# Reshaping a nanobody against a response regulator

The starting design is a 113-residue nanobody set against a mostly helical patch on a response regulator transcription factor from the Terrabacteria group. Every structure and outcome here is a model's prediction, not an experimental measurement.

Target sequence: MAAGEAVYGPHVARRLKAFFTAGAGMAAKPFPELSDGEREVLRLVAAGLGNQAIAQRLHLSEKTVRNRVSTIFTKLDVANRAEAIVKARQGGLN

Starting nanobody: DVQLVESGGGLVQPGGSLRLSCAASESIASLDQIAWYRQGPGEQRELVAVITSGGSTGYADSVKGRFTISRDNAKNMVYLLMSNLRPEDTAVYYCNRDPNSPWGQGTQVTVSS

Predicted starting complex, target first:
Amino acid sequence: MAAGEAVYGPHVARRLKAFFTAGAGMAAKPFPELSDGEREVLRLVAAGLGNQAIAQRLHLSEKTVRNRVSTIFTKLDVANRAEAIVKARQGGLN
Amino acid sequence: DVQLVESGGGLVQPGGSLRLSCAASESIASLDQIAWYRQGPGEQRELVAVITSGGSTGYADSVKGRFTISRDNAKNMVYLLMSNLRPEDTAVYYCNRDPNSPWGQGTQVTVSS
Repeated sequence: MAAGEAVYGPHVARRLKAFFTAGAGMAAKPFPELSDGEREVLRLVAAGLGNQAIAQRLHLSEKTVRNRVSTIFTKLDVANRAEAIVKARQGGLN
Repeated sequence: DVQLVESGGGLVQPGGSLRLSCAASESIASLDQIAWYRQGPGEQRELVAVITSGGSTGYADSVKGRFTISRDNAKNMVYLLMSNLRPEDTAVYYCNRDPNSPWGQGTQVTVSS
């Protein structure tokens, strides 16, 4: 059986901490470990956009988007795009 | 506008298996993702599994190791193979490309001892 923190999991615990400890006067952000740019990329991934479409939307190169997607996977401890999508939708990133 | 139609649900005993089908009205090769969702009695609809155009798959923790999502681009089909079914898997199952697209009627899965 996992430790007591496993009741919420690291992802859920980080979300709860963000809700309670985010800077005064700011709404908590889902996935506080991500930068704003990374969170926006994740939102578009979860919305069903491929890297080319994300690059066009954000006025970035596909290489830059691919690199950000890779960083997102590392920060979220996911192995692939589909797992990132699952985490994003479970974490409330619409 | 792509339409997705679910089928393959039914009544099954605990520990049993079912394969759900998601038939698309247009080519699925251009869709970046397709996912299965489910909604149990009195519950909110929840994500179950995702498959991307690149073939990567992801699963909700509650079904990991028991369910397998797959796609057949030539047939415009996405499948959900459900194994070792439990009573808590009882739900209406839906496939959709994203949560803002129109939902189909779904297919009922009932796991009953």

Residues are numbered sequentially along each chain, with no antibody scheme. In CDR1, D32 lies against the target's L49 and G50 and hydrogen bonds to the G50 backbone. Its neighbor Q33 rests on the target's G48 and I85, with hydrogen bonds to R89 and the V45 backbone. CDR2 residues V50, T52 and S56 cover the target's N80, R81, A82 and I85. Framework L47 leans on the target's V86 and R89, and that arginine also meets framework Y37 and CDR3's P99.

## The CDR2 face and neighboring CDR1

Round 1 combines T52N and S56G in CDR2, and predicted binding is far weaker. In the starting design, T52 sits against the target's R81 and A82, while S56 touches N80 and hydrogen bonds to the A82 backbone. The variant cannot be placed reliably. Losing threonine's methyl or serine's hydroxyl could loosen this patch, but the effects cannot be separated.

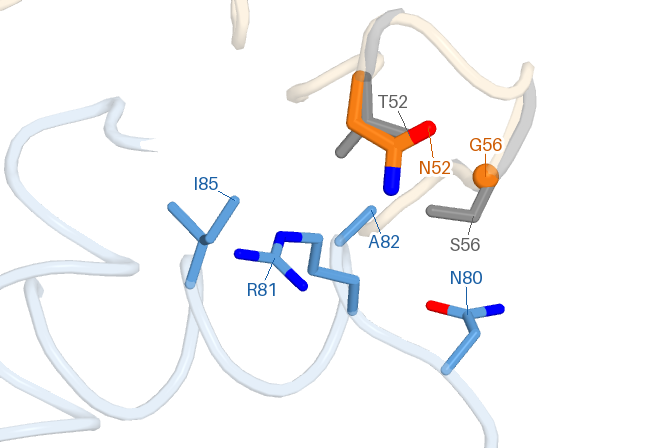
T52N and S56G overlaid on the starting pose near target N80, R81, A82 and I85, with old side chains gray, new ones orange and target residues blue. Dashes in these pictures mark polar contacts in a single prediction; the text counts only contacts that most of the models share.

Round 2 pairs S56F with Y59R, which is predicted to impair binding. Again the model finds no convincing placement. Phenylalanine puts a bulky ring where serine met the polar target N80, and arginine adds charge where Y59 only grazed the target's V86. Either could contribute.

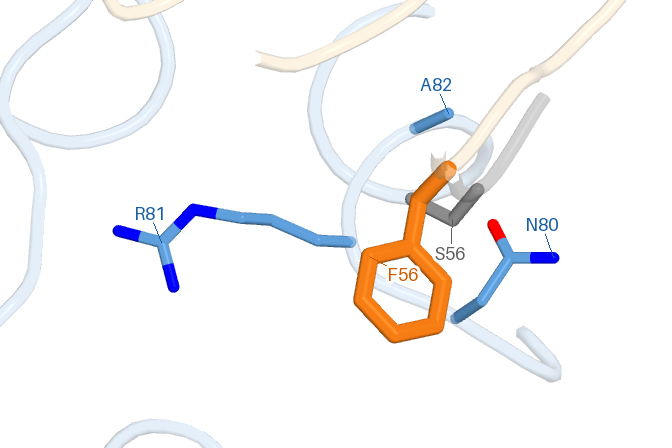
S56F overlaid on the starting pose beside target N80, R81 and A82.

In round 3, Q33E and Y59F give a predicted loss, and the pose is uncertain. Glutamate might seem a good partner for the target's R89, but unlike glutamine, it cannot donate a side-chain hydrogen bond. That may cost the link to the target's V45 backbone, although this round cannot rule out Y59F.

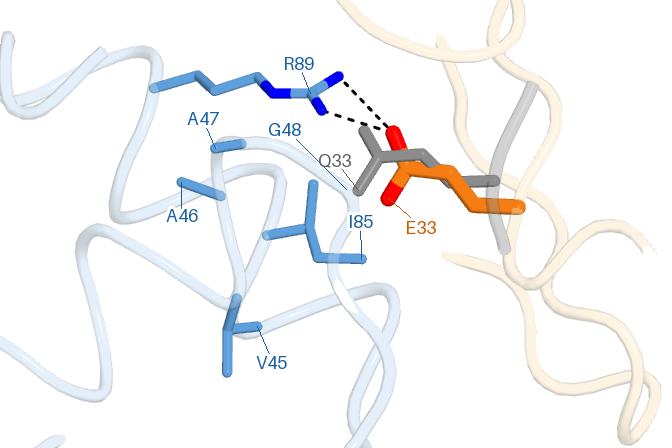
Q33E among target V45, A46, A47, G48, I85 and R89.

## CDR3 near the target's A47

Round 4 makes D98G in CDR3, and predicted binding is stronger. The aspartate only brushed the target's A47 and R89, and glycine keeps just the faint A47 contact. With no new interaction to explain the gain, extra loop flexibility is one possibility. D98G becomes the current lead.

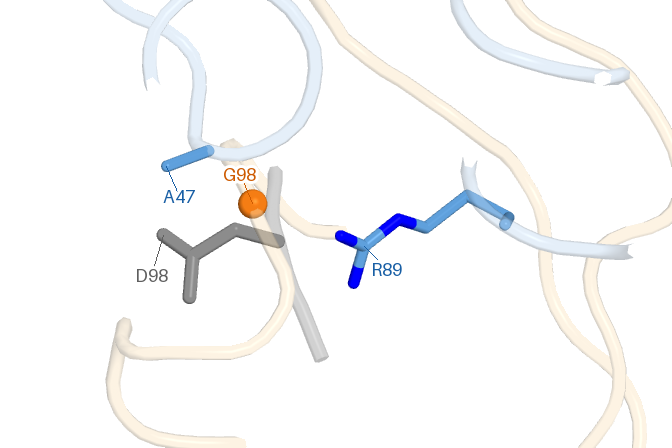
D98G near target A47 and R89.

## Around the target's A82 and V86

Round 5 tries S56F with Y59S, for a large predicted loss. Serine's grip on the target's N80 and A82 and tyrosine's light touch on V86 give way to an unsettled pose. Both S56F variants have fared poorly, casting suspicion on the ring, though each also changes binder position 59.

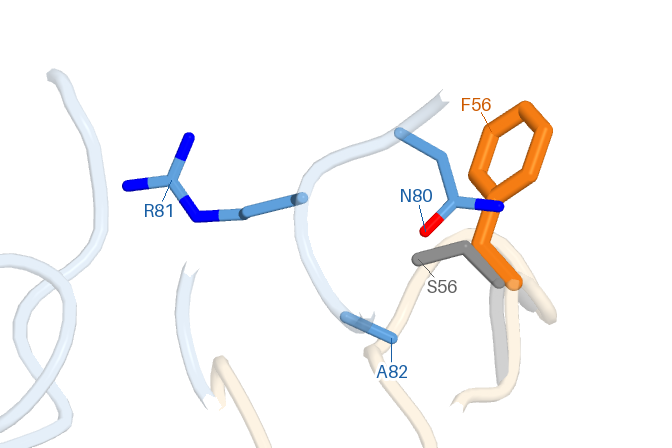
S56F superimposed on the lead's pose near target N80, R81 and A82.

V50I and R97I, in round 6, are predicted to weaken binding. The binder's I50 contacts the same target residues as valine, A82 and I85. In CDR3, R97 skimmed the target's A47 and G48, whereas I97 makes no consistent contact. S56 also loses its hydrogen bond to the target's A82 backbone, hinting that CDR2 has shifted.

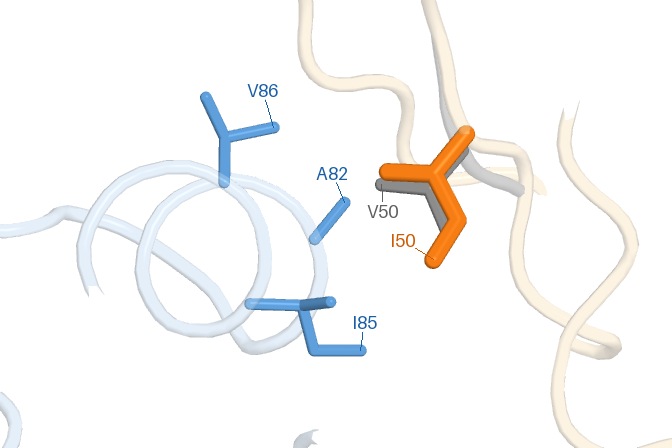
V50I facing target A82, I85 and V86.

Round 7 tests Y59F alone and leaves predicted binding essentially unchanged. Either ring just grazes the target's V86, so the hydroxyl appears dispensable. This points to Q33E as the likelier trouble in round 3. The current lead keeps its tyrosine.

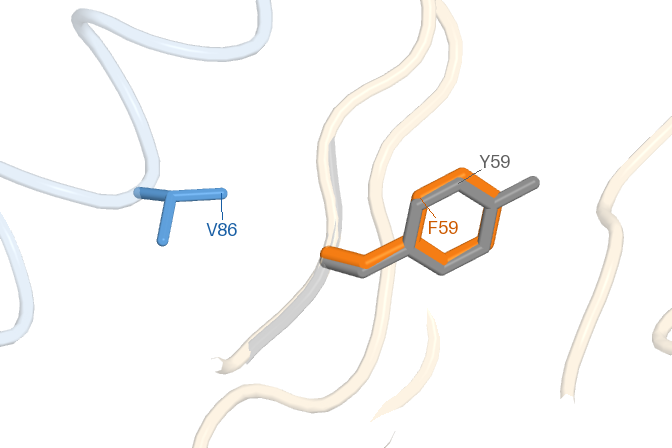
Y59F next to target V86.

Round 8 introduces S56P and G58P, and predicted binding falls sharply. S56 had held the target's N80 and A82, with G58 hovering by A82, E83 and V86, but no dependable pose emerges now. Proline restricts the backbone and lacks an amide hydrogen, so the pair may distort this stretch of CDR2.

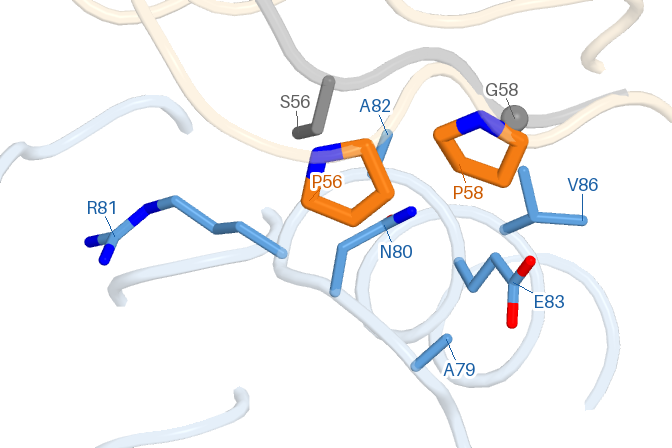
S56P and G58P overlaid on the lead's pose along target A79 to E83 and V86.

## CDR1 and the target's G48–G50 loop

Round 9 brings D32E and Q33S together, with little predicted change. E32 rests on the target's G48 and G50, giving up aspartate's L49 contact and its bond to the G50 backbone. The shorter S33 loses glutamine's hydrogen bond to the target's V45 and only skims G48, I85 and R89. The pair is not kept.

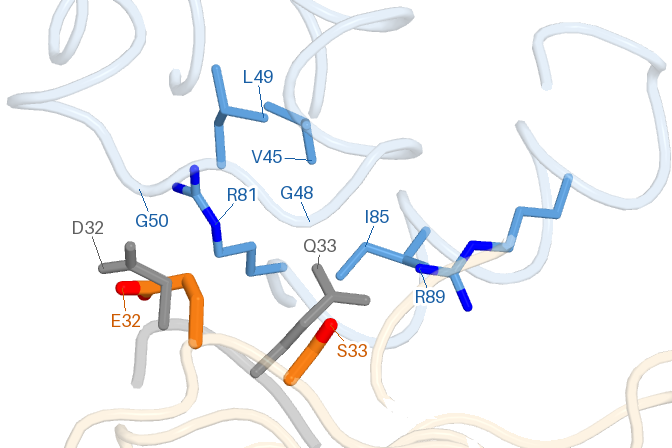
D32E and Q33S with target V45, G48, L49, G50, R81, I85 and R89.

D32E by itself, in round 10, is predicted to improve binding and joins the current lead. Glutamate lies along the target's G48, L49 and G50, and its longer reach may outweigh the lost hydrogen bond to G50. The comparison with round 9 suggests that Q33S cancels this benefit.

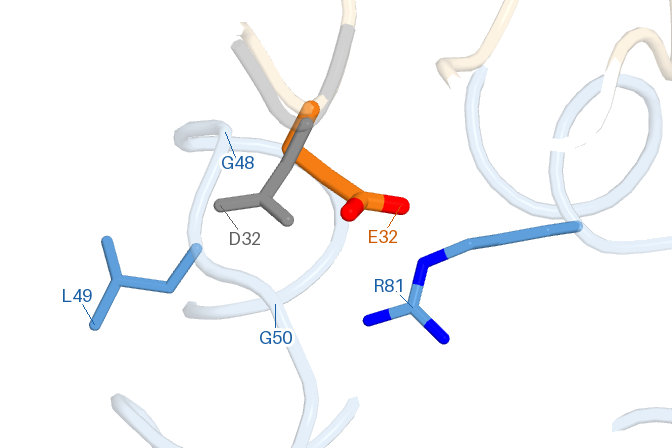
D32E alongside target G48, L49, G50 and R81.

## Positions 50 to 59 of CDR2

Round 11 isolates V50I, and the result is a predicted loss. Isoleucine still sits on the target's A82 and I85, while E32 loses contact with target L49 and Q33 with target I85. Valine probably fills the available space already, leaving an extra carbon to nudge the partners apart.

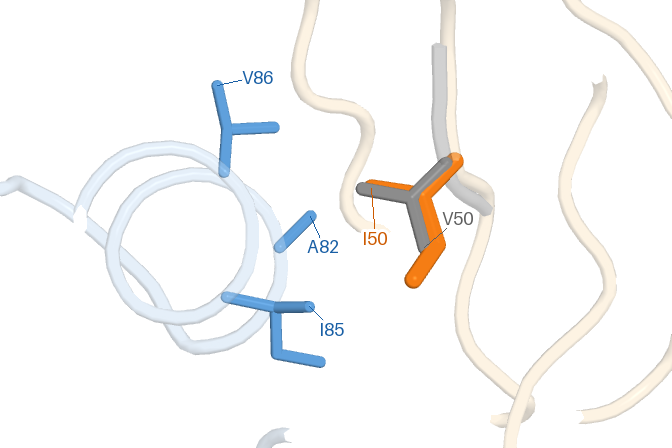
V50I against target A82, I85 and V86.

With Y59N in round 12, predicted binding holds about level. Asparagine brushes the target's Q90 as well as V86, and framework D61 gains hydrogen bonds to Q90. Meanwhile E32 slips off target L49 and Q33 off target I85. These changes may offset each other, and the current lead stands.

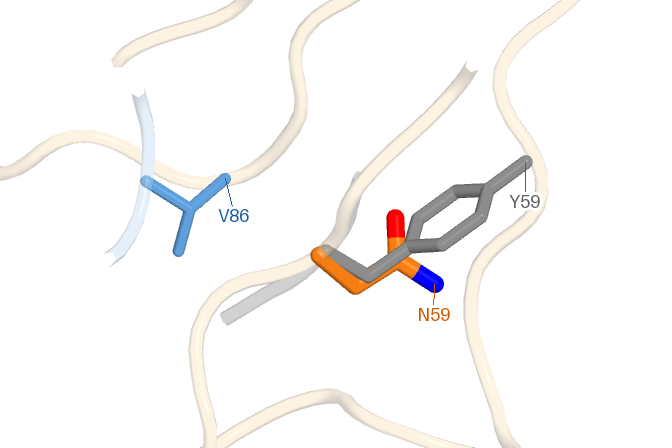
Y59N near target V86.

Round 13 combines S56E and G58A for a predicted gain, and both carry forward. E56 keeps the contact with target N80 and trades serine's hydrogen bond to the A82 backbone for one to the R81 backbone. Alanine's methyl settles against the target's A82, E83 and V86, which glycine hardly reached. Filling that gap could help, as could the new bond, but neither mutation is tested alone. The gain comes even though Y37 no longer bonds to target R89.

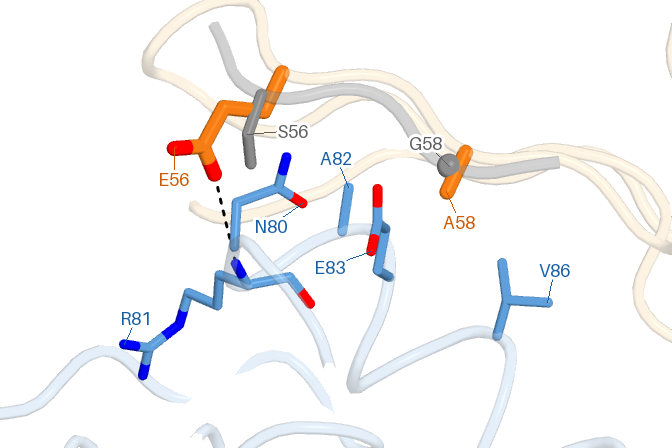
S56E and G58A beside target N80, R81, A82, E83 and V86.

## CDR3 and CDR2 on either side of the patch

In round 14, G98R is predicted to impair binding. Arginine rests on the target's G48, where glycine had only a glancing contact with A47, so added contact is no guarantee of improvement. Glycine has now outperformed both an acidic and a basic residue here, which suggests that small size or backbone freedom matters.

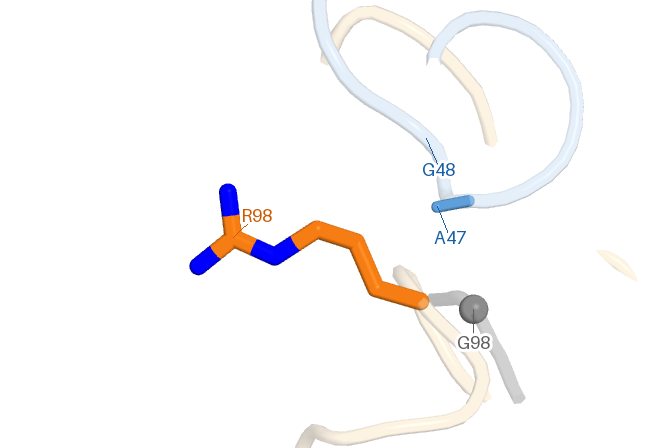
G98R by target A47 and G48.

Round 15 makes T52V, and predicted binding strengthens. Threonine touched the target's R81 and A82, while valine touches only A82, and E56 loses its hydrogen bond to the R81 backbone. The contacts alone do not explain the gain. Swapping a hydroxyl for a methyl may simply suit the nonpolar alanine surface. V52 enters the current lead.

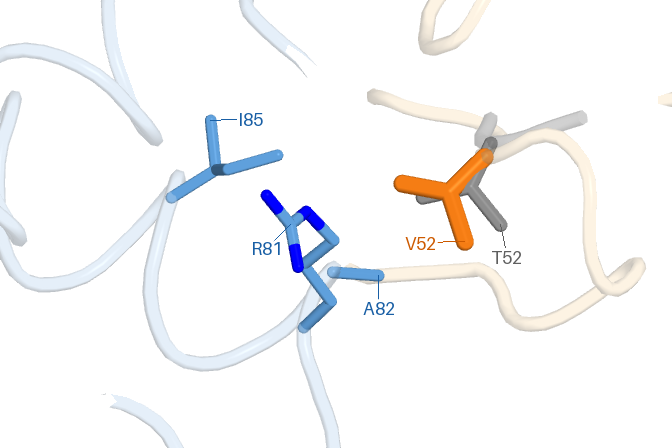
T52V near target R81, A82 and I85.

Round 16 pairs Y59H with P99L, a predicted gain that is also kept. Histidine, like tyrosine, scarcely reaches the target's V86. P99 had been lying against the target's A47 and R89, whereas L99 rests on G48 and L49 and forms a backbone-to-backbone hydrogen bond with A47. Leucine has the amide hydrogen that proline lacks, making it a plausible contributor, though the pair is never separated. D61's backbone also gains a bond to target Q90, while Q33 loses contact with target I85.

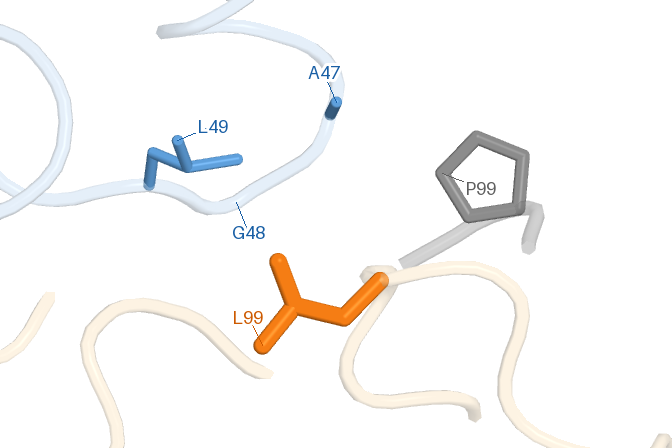
P99L beside target A47, G48 and L49, with the old binder overlaid on the new pose.

## The whole interface

The best design overall carries D32E, T52V, S56E, G58A, Y59H, D98G and P99L. Its interface is modelled with confidence, and its predicted binding is far stronger than the starting design's.

Final nanobody: DVQLVESGGGLVQPGGSLRLSCAASESIASLEQIAWYRQGPGEQRELVAVIVSGGETAHADSVKGRFTISRDNAKNMVYLLMSNLRPEDTAVYYCNRGLNSPWGQGTQVTVSS

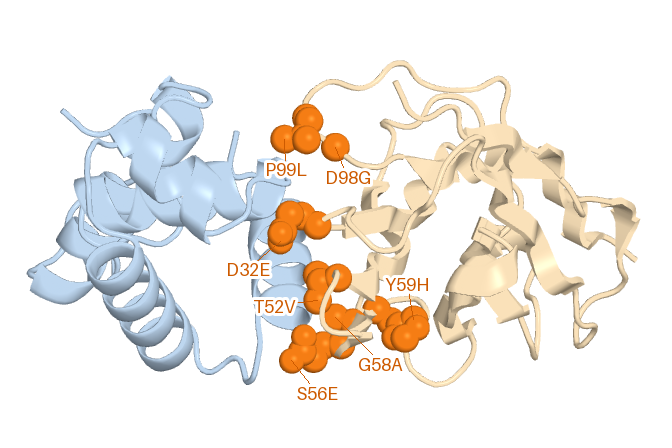
The final complex, with the target pale blue, the binder pale orange and side chains that differ from the start as orange spheres.

## What this target wants

The predictions favor compact nonpolar side chains over the target's A82, I85 and V86: the binder's V50, V52 and A58, flanked by L47 against target V86 and R89. At the edge of this patch, polar serine or glutamate at binder position 56 meets target N80.

Along the target's V45–G50 stretch, they favor the reach of binder E32, the hydrogen-bonding amide of Q33, and glycine at 98. L99 adds a backbone bond to target A47 and nonpolar contact with G48 and L49. Binder position 59 tolerates several side chains, and nearby D61 can reach target Q90.

The modelled results argue against enlarging binder V50 to isoleucine or placing aspartate or arginine at 98. With less certainty, because these mutations come in pairs, they also discourage replacing Q33, putting asparagine at 52, using phenylalanine or glycine at 56, and introducing prolines at 56 and 58.